The target is an ASCH domain-containing protein.

Target sequence, whose residues I write without a prefix: MSTLHLTLKKQWFDMILSGVKTEEYRDIKPYYNLRLIGKEYDSVIFRNGYARDAPRLTIELKSIRFGTGKPEWGAEANKKYFVLYLGKIINTKNIDK

Starting antibody Fv, with heavy (H:) and light (L:) chains each numbered sequentially: VH: QVQLQESGAEVMKPGASVKISCKATGYSITLSFMEWMKQRPGGGLEYIGEIDPASGTTYYNEKFKGKATFTADTSSNTAYMQLSSLTSEDSAVYYCARFKDFYRYWGQGTTLTVSS VL: DIELTQSPATLSVTPGDSVSLSCRASQSILFMLHWYQQKSHEPPRLLIKYGKMLQSGIPSRFSGSGSGTDFTLSINSVETEDFGMYFCGQAFSNPYTFGGGTKLEIK

The predicted pose of the binder on its target:
């Protein structure tokens, strides 16, 4: 089992935590090419911030695809991304602050 | 170990409908998308579409809208494809495949023959 | 839809020959191309992922190159077990598509 670690701004973190947002997007750039292409992840840990005790959630990763995203979830219109399709939340940490 | 077992070969008459099953073992079908492909004798592979078994959400290649219908039964860990209004053009091998992170894990294929 | 054109349609060779198979996409698909081998009465078998990455368990005589629109599968010193059909498939965007195939047959 392999876990991907990503950081999110509070807006998107909260929407994923609530179950409203079921996709996350990353730019198609060398940094993400190296982390995502040819890798197999079963889950993602999203962090809200860089503090040692930042809020975190662990969520199932169903698939990574190329595609366009939803503007209401932070994507620019007509822009291609790595699209992370999310499943069930597995656990959370520090969400009470 | 991930395995996809499809139902056995079918011989059908024009105008009938058929339902092909794809039973998964070694993982829950709710953890990834399930795809369906068609391969005619001597022809290439065609992507029919897919289902997200967790939500029931489907995508159909435009060429197969009205022809194919996908369902899934998560309690039996089985995906299904129904083909309606069969013609000789539907004679082919049909594959289910688990699609995850740009990879496909294929079933063994189901041969469908449509003849009078 | 992204069209994949494979060439040649048939390639007749003697074991020990080295060969190259071509797959051309109608638009850029970055590195999102996979190569498959298919033998009679079997599902396709993944050989090369992302244009260049050799799948675990595949002999090192297989290699892939290219990106964007032009991709090549190479087999260095063909063995008798290599005869069969070879397909490329793109995983860049829906609907996902496949090439028409190249048949590798004994001369």

Every structure and effect below is computed, and none has been confirmed by experiment.

With aspartate in place of H:Phe102 and threonine in place of L:Tyr96, the binder is predicted to bind less tightly. The phenylalanine, in CDR-H3, lies against the target strand at Ile64, Arg65 and Phe66, whereas aspartate only grazes Ile64. A charge probably suits this largely greasy patch poorly. However, L:Thr96 also gives up a faint touch on Arg65, and H:Tyr103 leaves Glu40. The starting design remains the parent.

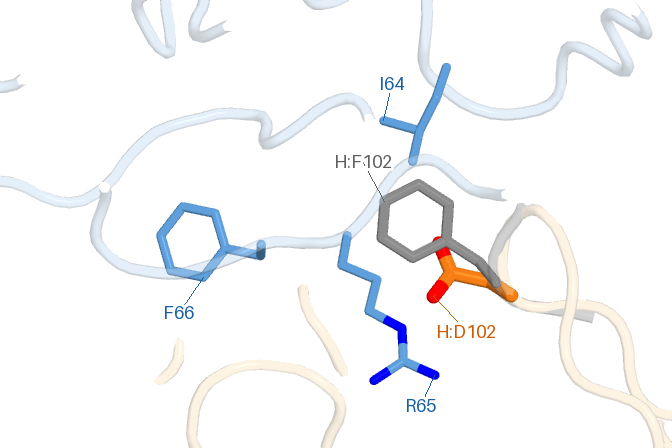
Aspartate in place of H:Phe102 near Ile64, Arg65 and Phe66, with the old side chain gray, the new one orange and target residues blue. In every panel, a dashed line is a polar contact in that particular model; the text follows the consensus of the predictions, so the two can differ.

Under tyrosine in place of H:Asp101 and isoleucine in place of L:Ala91, predicted affinity moves upward. The aspartate hydrogen-bonds to the strand at Ser63 and Ile64. Tyrosine reaches a target loop instead, resting against Glu40 and Tyr41 and hydrogen-bonding to Asp42 and the Tyr41 backbone. H:Lys100 also gains a salt bridge to Asp42. Removing a negative charge near an acidic loop plausibly helps, though L:Ile91, with no steady contact here, could matter indirectly. Both edits go into the new parent.

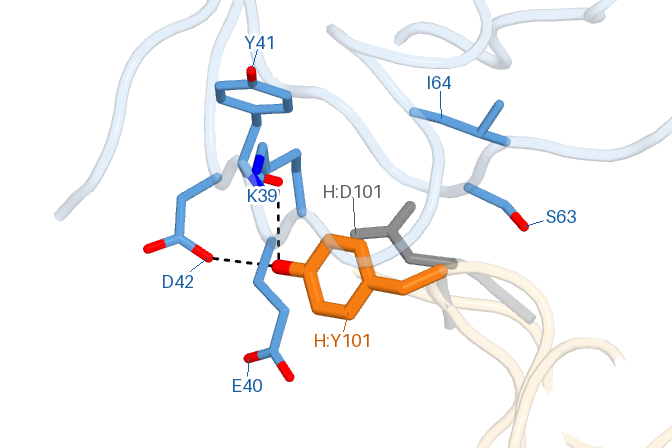
Tyrosine in place of H:Asp101, with Glu40, Tyr41, Asp42, Ser63 and Ile64.

Honestly, the mutant with tyrosine in place of H:Phe102 and phenylalanine in place of L:Tyr50 looks like a wash in the prediction. H:Tyr102 stays among Ile37, Ile64, Phe66 and Phe82 and adds a hydrogen bond to the Leu36 backbone, while H:Lys100 loses one to the Leu61 backbone. L:Phe50 keeps Ile37 and trades Gly38 for Phe66. Both rings are preserved, so the gains and losses may simply cancel. The parent stays.

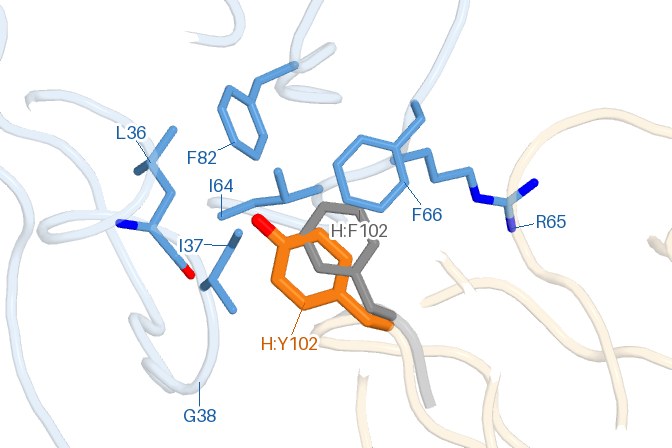
Tyrosine in place of H:Phe102 among Leu36, Ile37, Ile64, Phe66 and Phe82.

Modelled engagement of the target by the variant with glutamate in place of H:Asp52 and histidine in place of H:Tyr101 is essentially unchanged. The longer acid in CDR-H2 keeps the salt bridge to Lys62. Histidine loses the bond to Asp42 but retains Glu40 and the Tyr41 backbone, and adds hydrogen bonds at Ser63 and Ile64. Another polar ring seems able to serve here. Neither edit is kept.

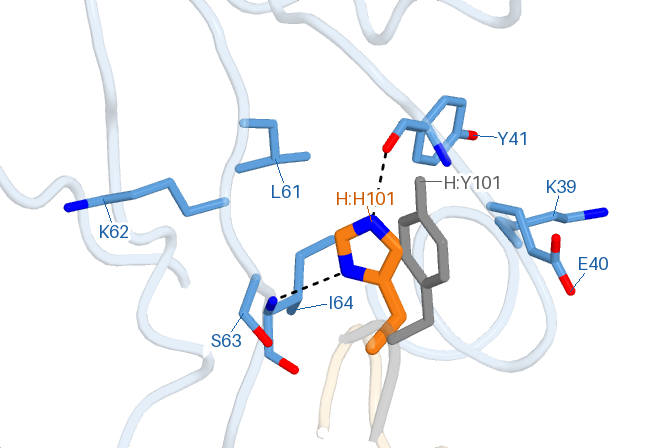
Histidine in place of H:Tyr101, with Glu40, Tyr41, Leu61, Ser63 and Ile64.

Swapping in arginine in place of H:Ser32 and valine in place of H:Tyr101 is expected to leave a weaker binder. Serine only brushes Lys62, while arginine forms a salt bridge with Asp42. Valine, however, touches just Ile64, and its short, nonpolar side chain cannot replace the tyrosine's bonds to the loop. H:Phe102 also slips off Ile37 and Ile64. I suspect these losses outweigh the new charge pair. Both edits are dropped.

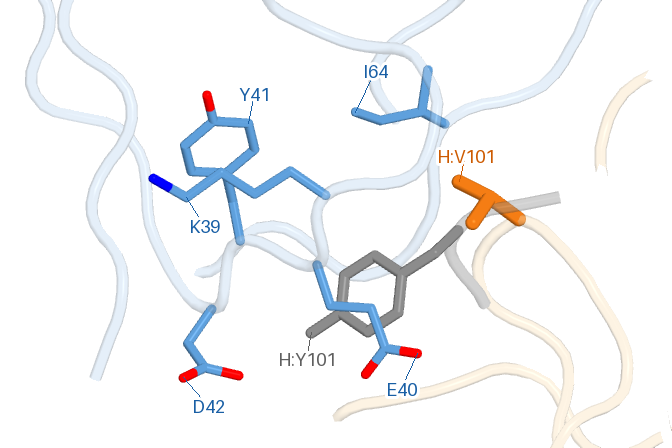
Valine in place of H:Tyr101, with Glu40, Tyr41, Asp42 and Ile64.

For the complex, the variant with tyrosine in place of H:Phe99 and tryptophan in place of L:Tyr50 is predicted to be a strongly affinity-reducing change. Either ring at H:99 leans on Arg65. The tryptophan in CDR-L2 keeps Ile37 and exchanges Gly38 for Phe66, just as phenylalanine does. Its bulk may be awkward, but the contacts don't explain so large a drop. The parent is retained.

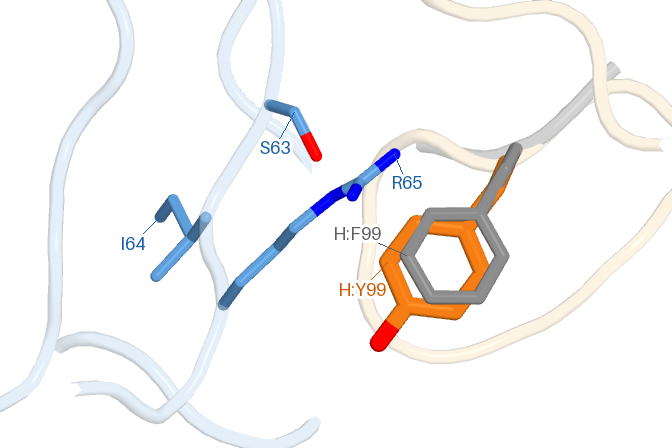
Tyrosine in place of H:Phe99 beside Ser63, Ile64 and Arg65.

With threonine in place of H:Ser32 and isoleucine in place of H:Phe102, the modelled binder appears to hold the target less tightly. Threonine gains a hydrogen bond to the Lys62 backbone. Isoleucine leaves the phenylalanine's site among Ile37, Ile64, Arg65, Phe66 and Phe82, and merely skims Glu40. Being hydrophobic is apparently not enough to occupy that site, and the branched shape may fit badly. Neither edit carries forward.

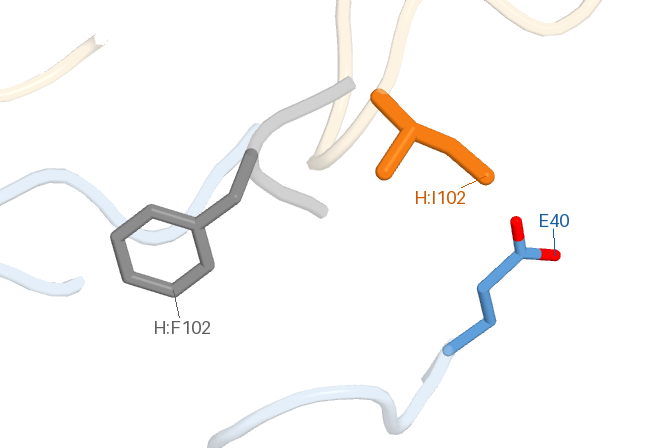
Isoleucine in place of H:Phe102 near Glu40, with the old binder laid onto the new pose.

Under aspartate in place of H:Ser32 and tyrosine in place of L:Phe92, computed affinity moves sharply downward. In CDR-L3, the tyrosine keeps Phe66 and Lys80 and adds a hydrogen bond to Lys80 through its own backbone. The aspartate presses against Lys62 without forming a salt bridge, while H:Lys100 loses its contact with that lysine and L:Tyr50 leaves Gly38. An unpaired charge could be costly, though the two edits can't be separated. The parent stands.

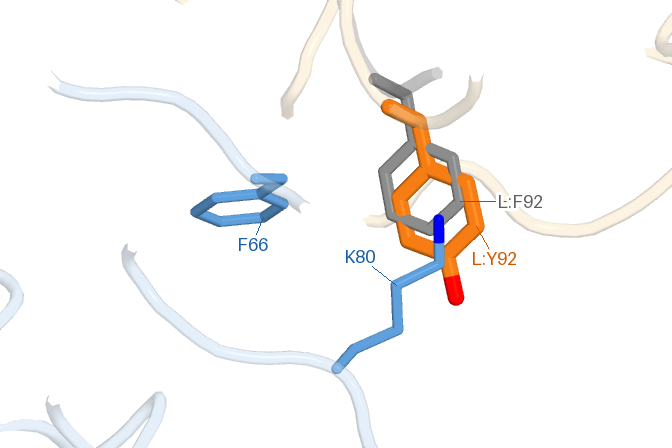
Tyrosine in place of L:Phe92 beside Phe66 and Lys80.

Honestly, the mutant with histidine in place of H:Asp52 and leucine in place of H:Phe102 looks like a predicted step backward. Histidine still meets Lys62, but a hydrogen bond replaces the salt bridge. Leucine covers most of the phenylalanine's site, missing Ile37. Since the charge-preserving glutamate is tolerated at H:52, losing the charge is a reasonable suspect, though leucine may contribute. Both edits are discarded.

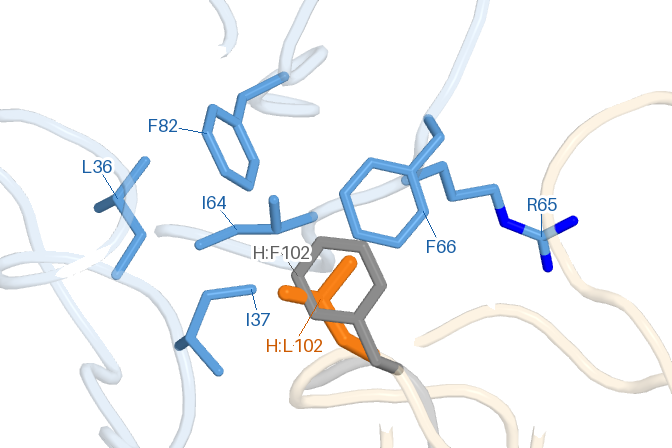
Leucine in place of H:Phe102, with Ile37, Ile64, Arg65, Phe66 and Phe82.

Engagement by the variant with asparagine in place of H:Asp52 and tryptophan in place of H:Tyr103 wanes in the prediction. Asparagine has aspartate's shape without its charge, and again only a hydrogen bond to Lys62 remains. Tryptophan loses the tyrosine's hydrogen bond and contact with Glu40, and H:Tyr101 lets go of Asp42. This fits a preference for an acid facing Lys62, although the loosened loop could also count. The parent is unchanged.

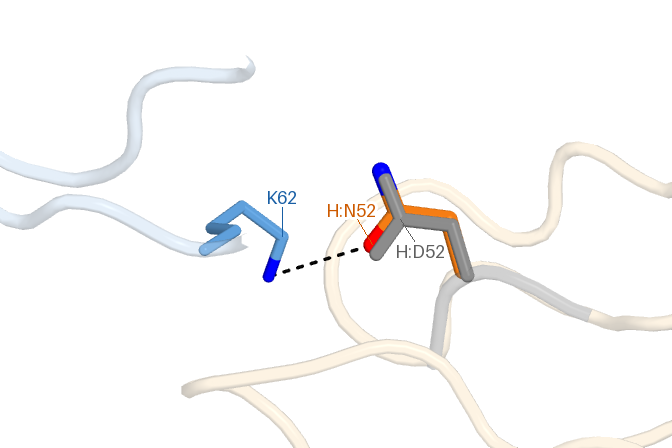
Asparagine in place of H:Asp52 next to Lys62.

Swapping in serine in place of H:Leu31 and alanine in place of L:Met32 is predicted to make a stronger binder. The leucine in CDR-H1 lies against Glu60, an unpromising partner for a greasy side chain, whereas serine only skirts Glu60, Leu61 and Lys62. Alanine in CDR-L1 still reaches Phe66. Elsewhere, L:Leu30 meets Ile28, L:Met53 meets Gly38, and L:Tyr96 hydrogen-bonds to Arg65. Trimming these side chains may let the light chain settle closer. This variant becomes the parent.

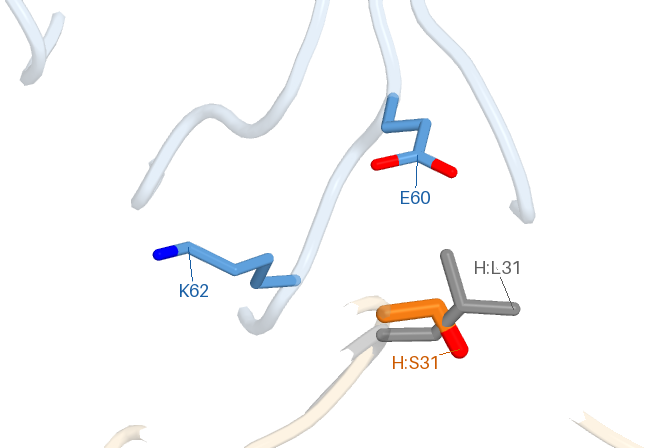
Serine in place of H:Leu31 near Glu60 and Lys62.

For the complex, the variant with aspartate in place of H:Thr30 and tyrosine in place of H:Phe99 is an affinity-neutral change as modelled. Threonine hardly reaches the target, while aspartate forms a salt bridge with Lys88. Tyrosine keeps Arg65 but loses Ser63, and L:Tyr96 loses its bond to Arg65. Tolerance of H:Tyr99 here hints that L:Trp50 drives the earlier large drop, though the parent and accompanying edit differ. Neither edit is adopted.

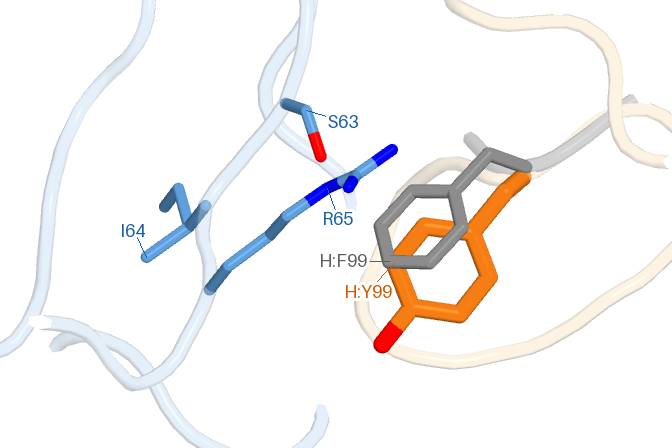
Tyrosine in place of H:Phe99, shown with Ser63, Ile64 and Arg65.

With serine in place of H:Phe99 and glycine in place of H:Phe102, the binder is predicted to bind more tightly. Serine hydrogen-bonds to Arg65, where the ring only leans against it and Ser63, though L:Tyr96 loses its own bond to that arginine. In this parent H:Phe102 has already left its hydrophobic site and rests only on Gly38, so glycine probably sacrifices little. H:Tyr101 gains contact with Asp42 and H:Tyr103 with Glu40, suggesting that a slimmer CDR-H3 fits the acidic loop better. The pair passes into the new parent.

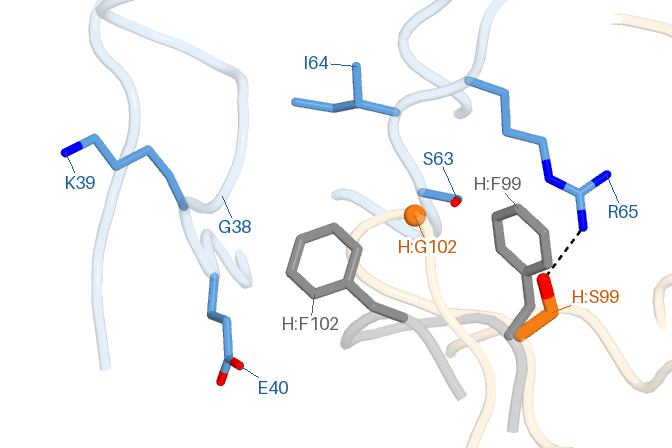
Serine in place of H:Phe99 and glycine in place of H:Phe102, with Gly38, Glu40, Ser63, Ile64 and Arg65.

Under isoleucine in place of H:Tyr103 and glycine in place of L:Ser93, predicted affinity hardly moves. Isoleucine gives up both the hydrogen bond and the contact with Glu40, while L:93 stays at the fringe of Lys80 either way. The Glu40 bond therefore seems dispensable, which points more toward H:Asn52 in the earlier variant containing H:Trp103. The parent stays.

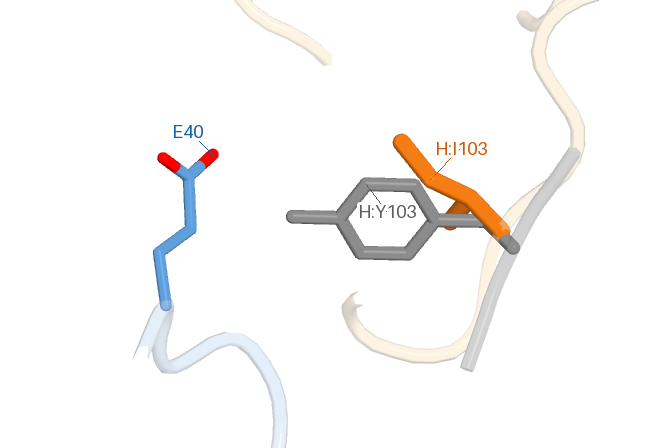
Isoleucine in place of H:Tyr103 near Glu40.

Honestly, the mutant with aspartate in place of both H:Ser32 and H:Phe33 looks like a big step backward in the prediction. H:Asp32 only grazes Lys62, as serine does. H:Asp33 makes a salt bridge with Arg65 but gives up the ring's coverage of Ser63, Arg65 and Tyr85. Arg65 already has acidic partners, so another likely adds little, and the adjacent new charges may repel each other. Both edits are left behind.

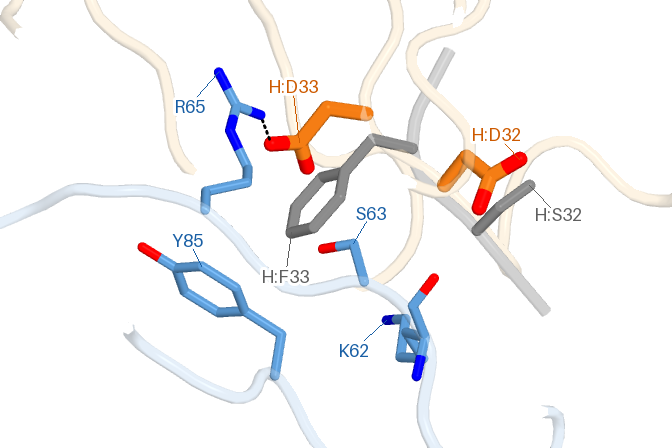
Aspartates in place of H:Ser32 and H:Phe33, with Lys62, Ser63, Arg65 and Tyr85.

Predicted engagement by the variant with methionine in place of H:Phe33 and glycine in place of L:Phe31 weakens. Methionine keeps Arg65 and Tyr85 but misses Ser63. Glycine abandons the ring's contacts with Asn33, Ile37 and Phe66, while L:Leu30 leaves Ile28 and L:Ile91 leaves Phe66. A new salt bridge from L:Lys49 to Glu40 apparently cannot make up for the lost hydrophobic surface. The parent is kept.

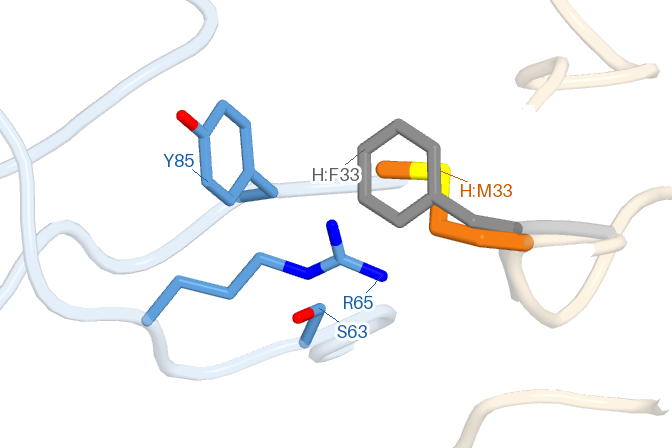
Methionine in place of H:Phe33 beside Ser63, Arg65 and Tyr85.

The best design overall carries H:Ser31, H:Ser99, H:Tyr101, H:Gly102, L:Ala32 and L:Ile91. It has a confidently modelled interface and is predicted to bind far better than the start.

Final sequence: VH: QVQLQESGAEVMKPGASVKISCKATGYSITSSFMEWMKQRPGGGLEYIGEIDPASGTTYYNEKFKGKATFTADTSSNTAYMQLSSLTSEDSAVYYCARSKYGYRYWGQGTTLTVSS VL: DIELTQSPATLSVTPGDSVSLSCRASQSILFALHWYQQKSHEPPRLLIKYGKMLQSGIPSRFSGSGSGTDFTLSINSVETEDFGMYFCGQIFSNPYTFGGGTKLEIK

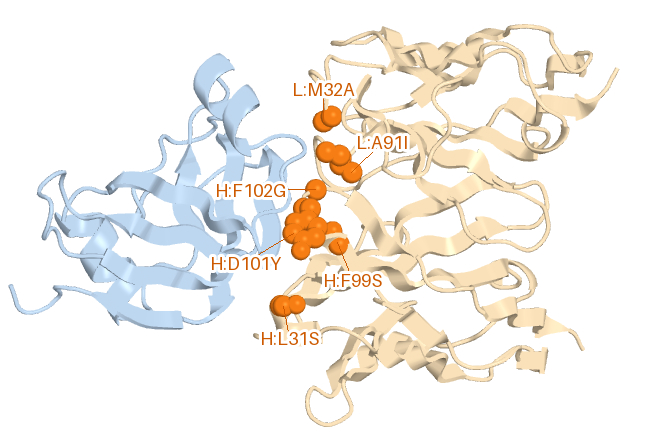
The whole final complex, with the target pale blue, the binder pale orange and side chains that differ from the start as orange spheres.

So what does this target want? Bearing in mind that every edit comes paired with another, the predictions favor acids facing the basic strand: aspartate or glutamate at H:52 for Lys62, and H:Glu35 and H:Glu50 for Arg65. Beside them, they favor a small hydrogen-bonding residue at H:99 and the ring of H:Phe33 across Ser63, Arg65 and Tyr85. The acidic loop at Glu40 and Asp42 suits H:Lys100 and a polar ring at H:101, with H:Tyr103 apparently optional.

The hydrophobic surface around Ile37 and Phe66 goes to the light chain, through L:Phe31, L:Tyr50, L:Met53, L:Ile91 and L:Phe92. Small residues are favored at H:31 and L:32. Position H:102 depends on context: a ring does best while it occupies the hydrophobic site, but glycine works alongside H:Ser99 once it has moved out.

The predictions argue against removing the charge at H:52, stripping the rings from H:33 or L:31, and putting tryptophan at L:50. Every variant that replaces H:Ser32 also fares worse, especially those with aspartate. Finally, a new salt bridge alone is a poor guide, since several variants gain one with no rise in predicted affinity.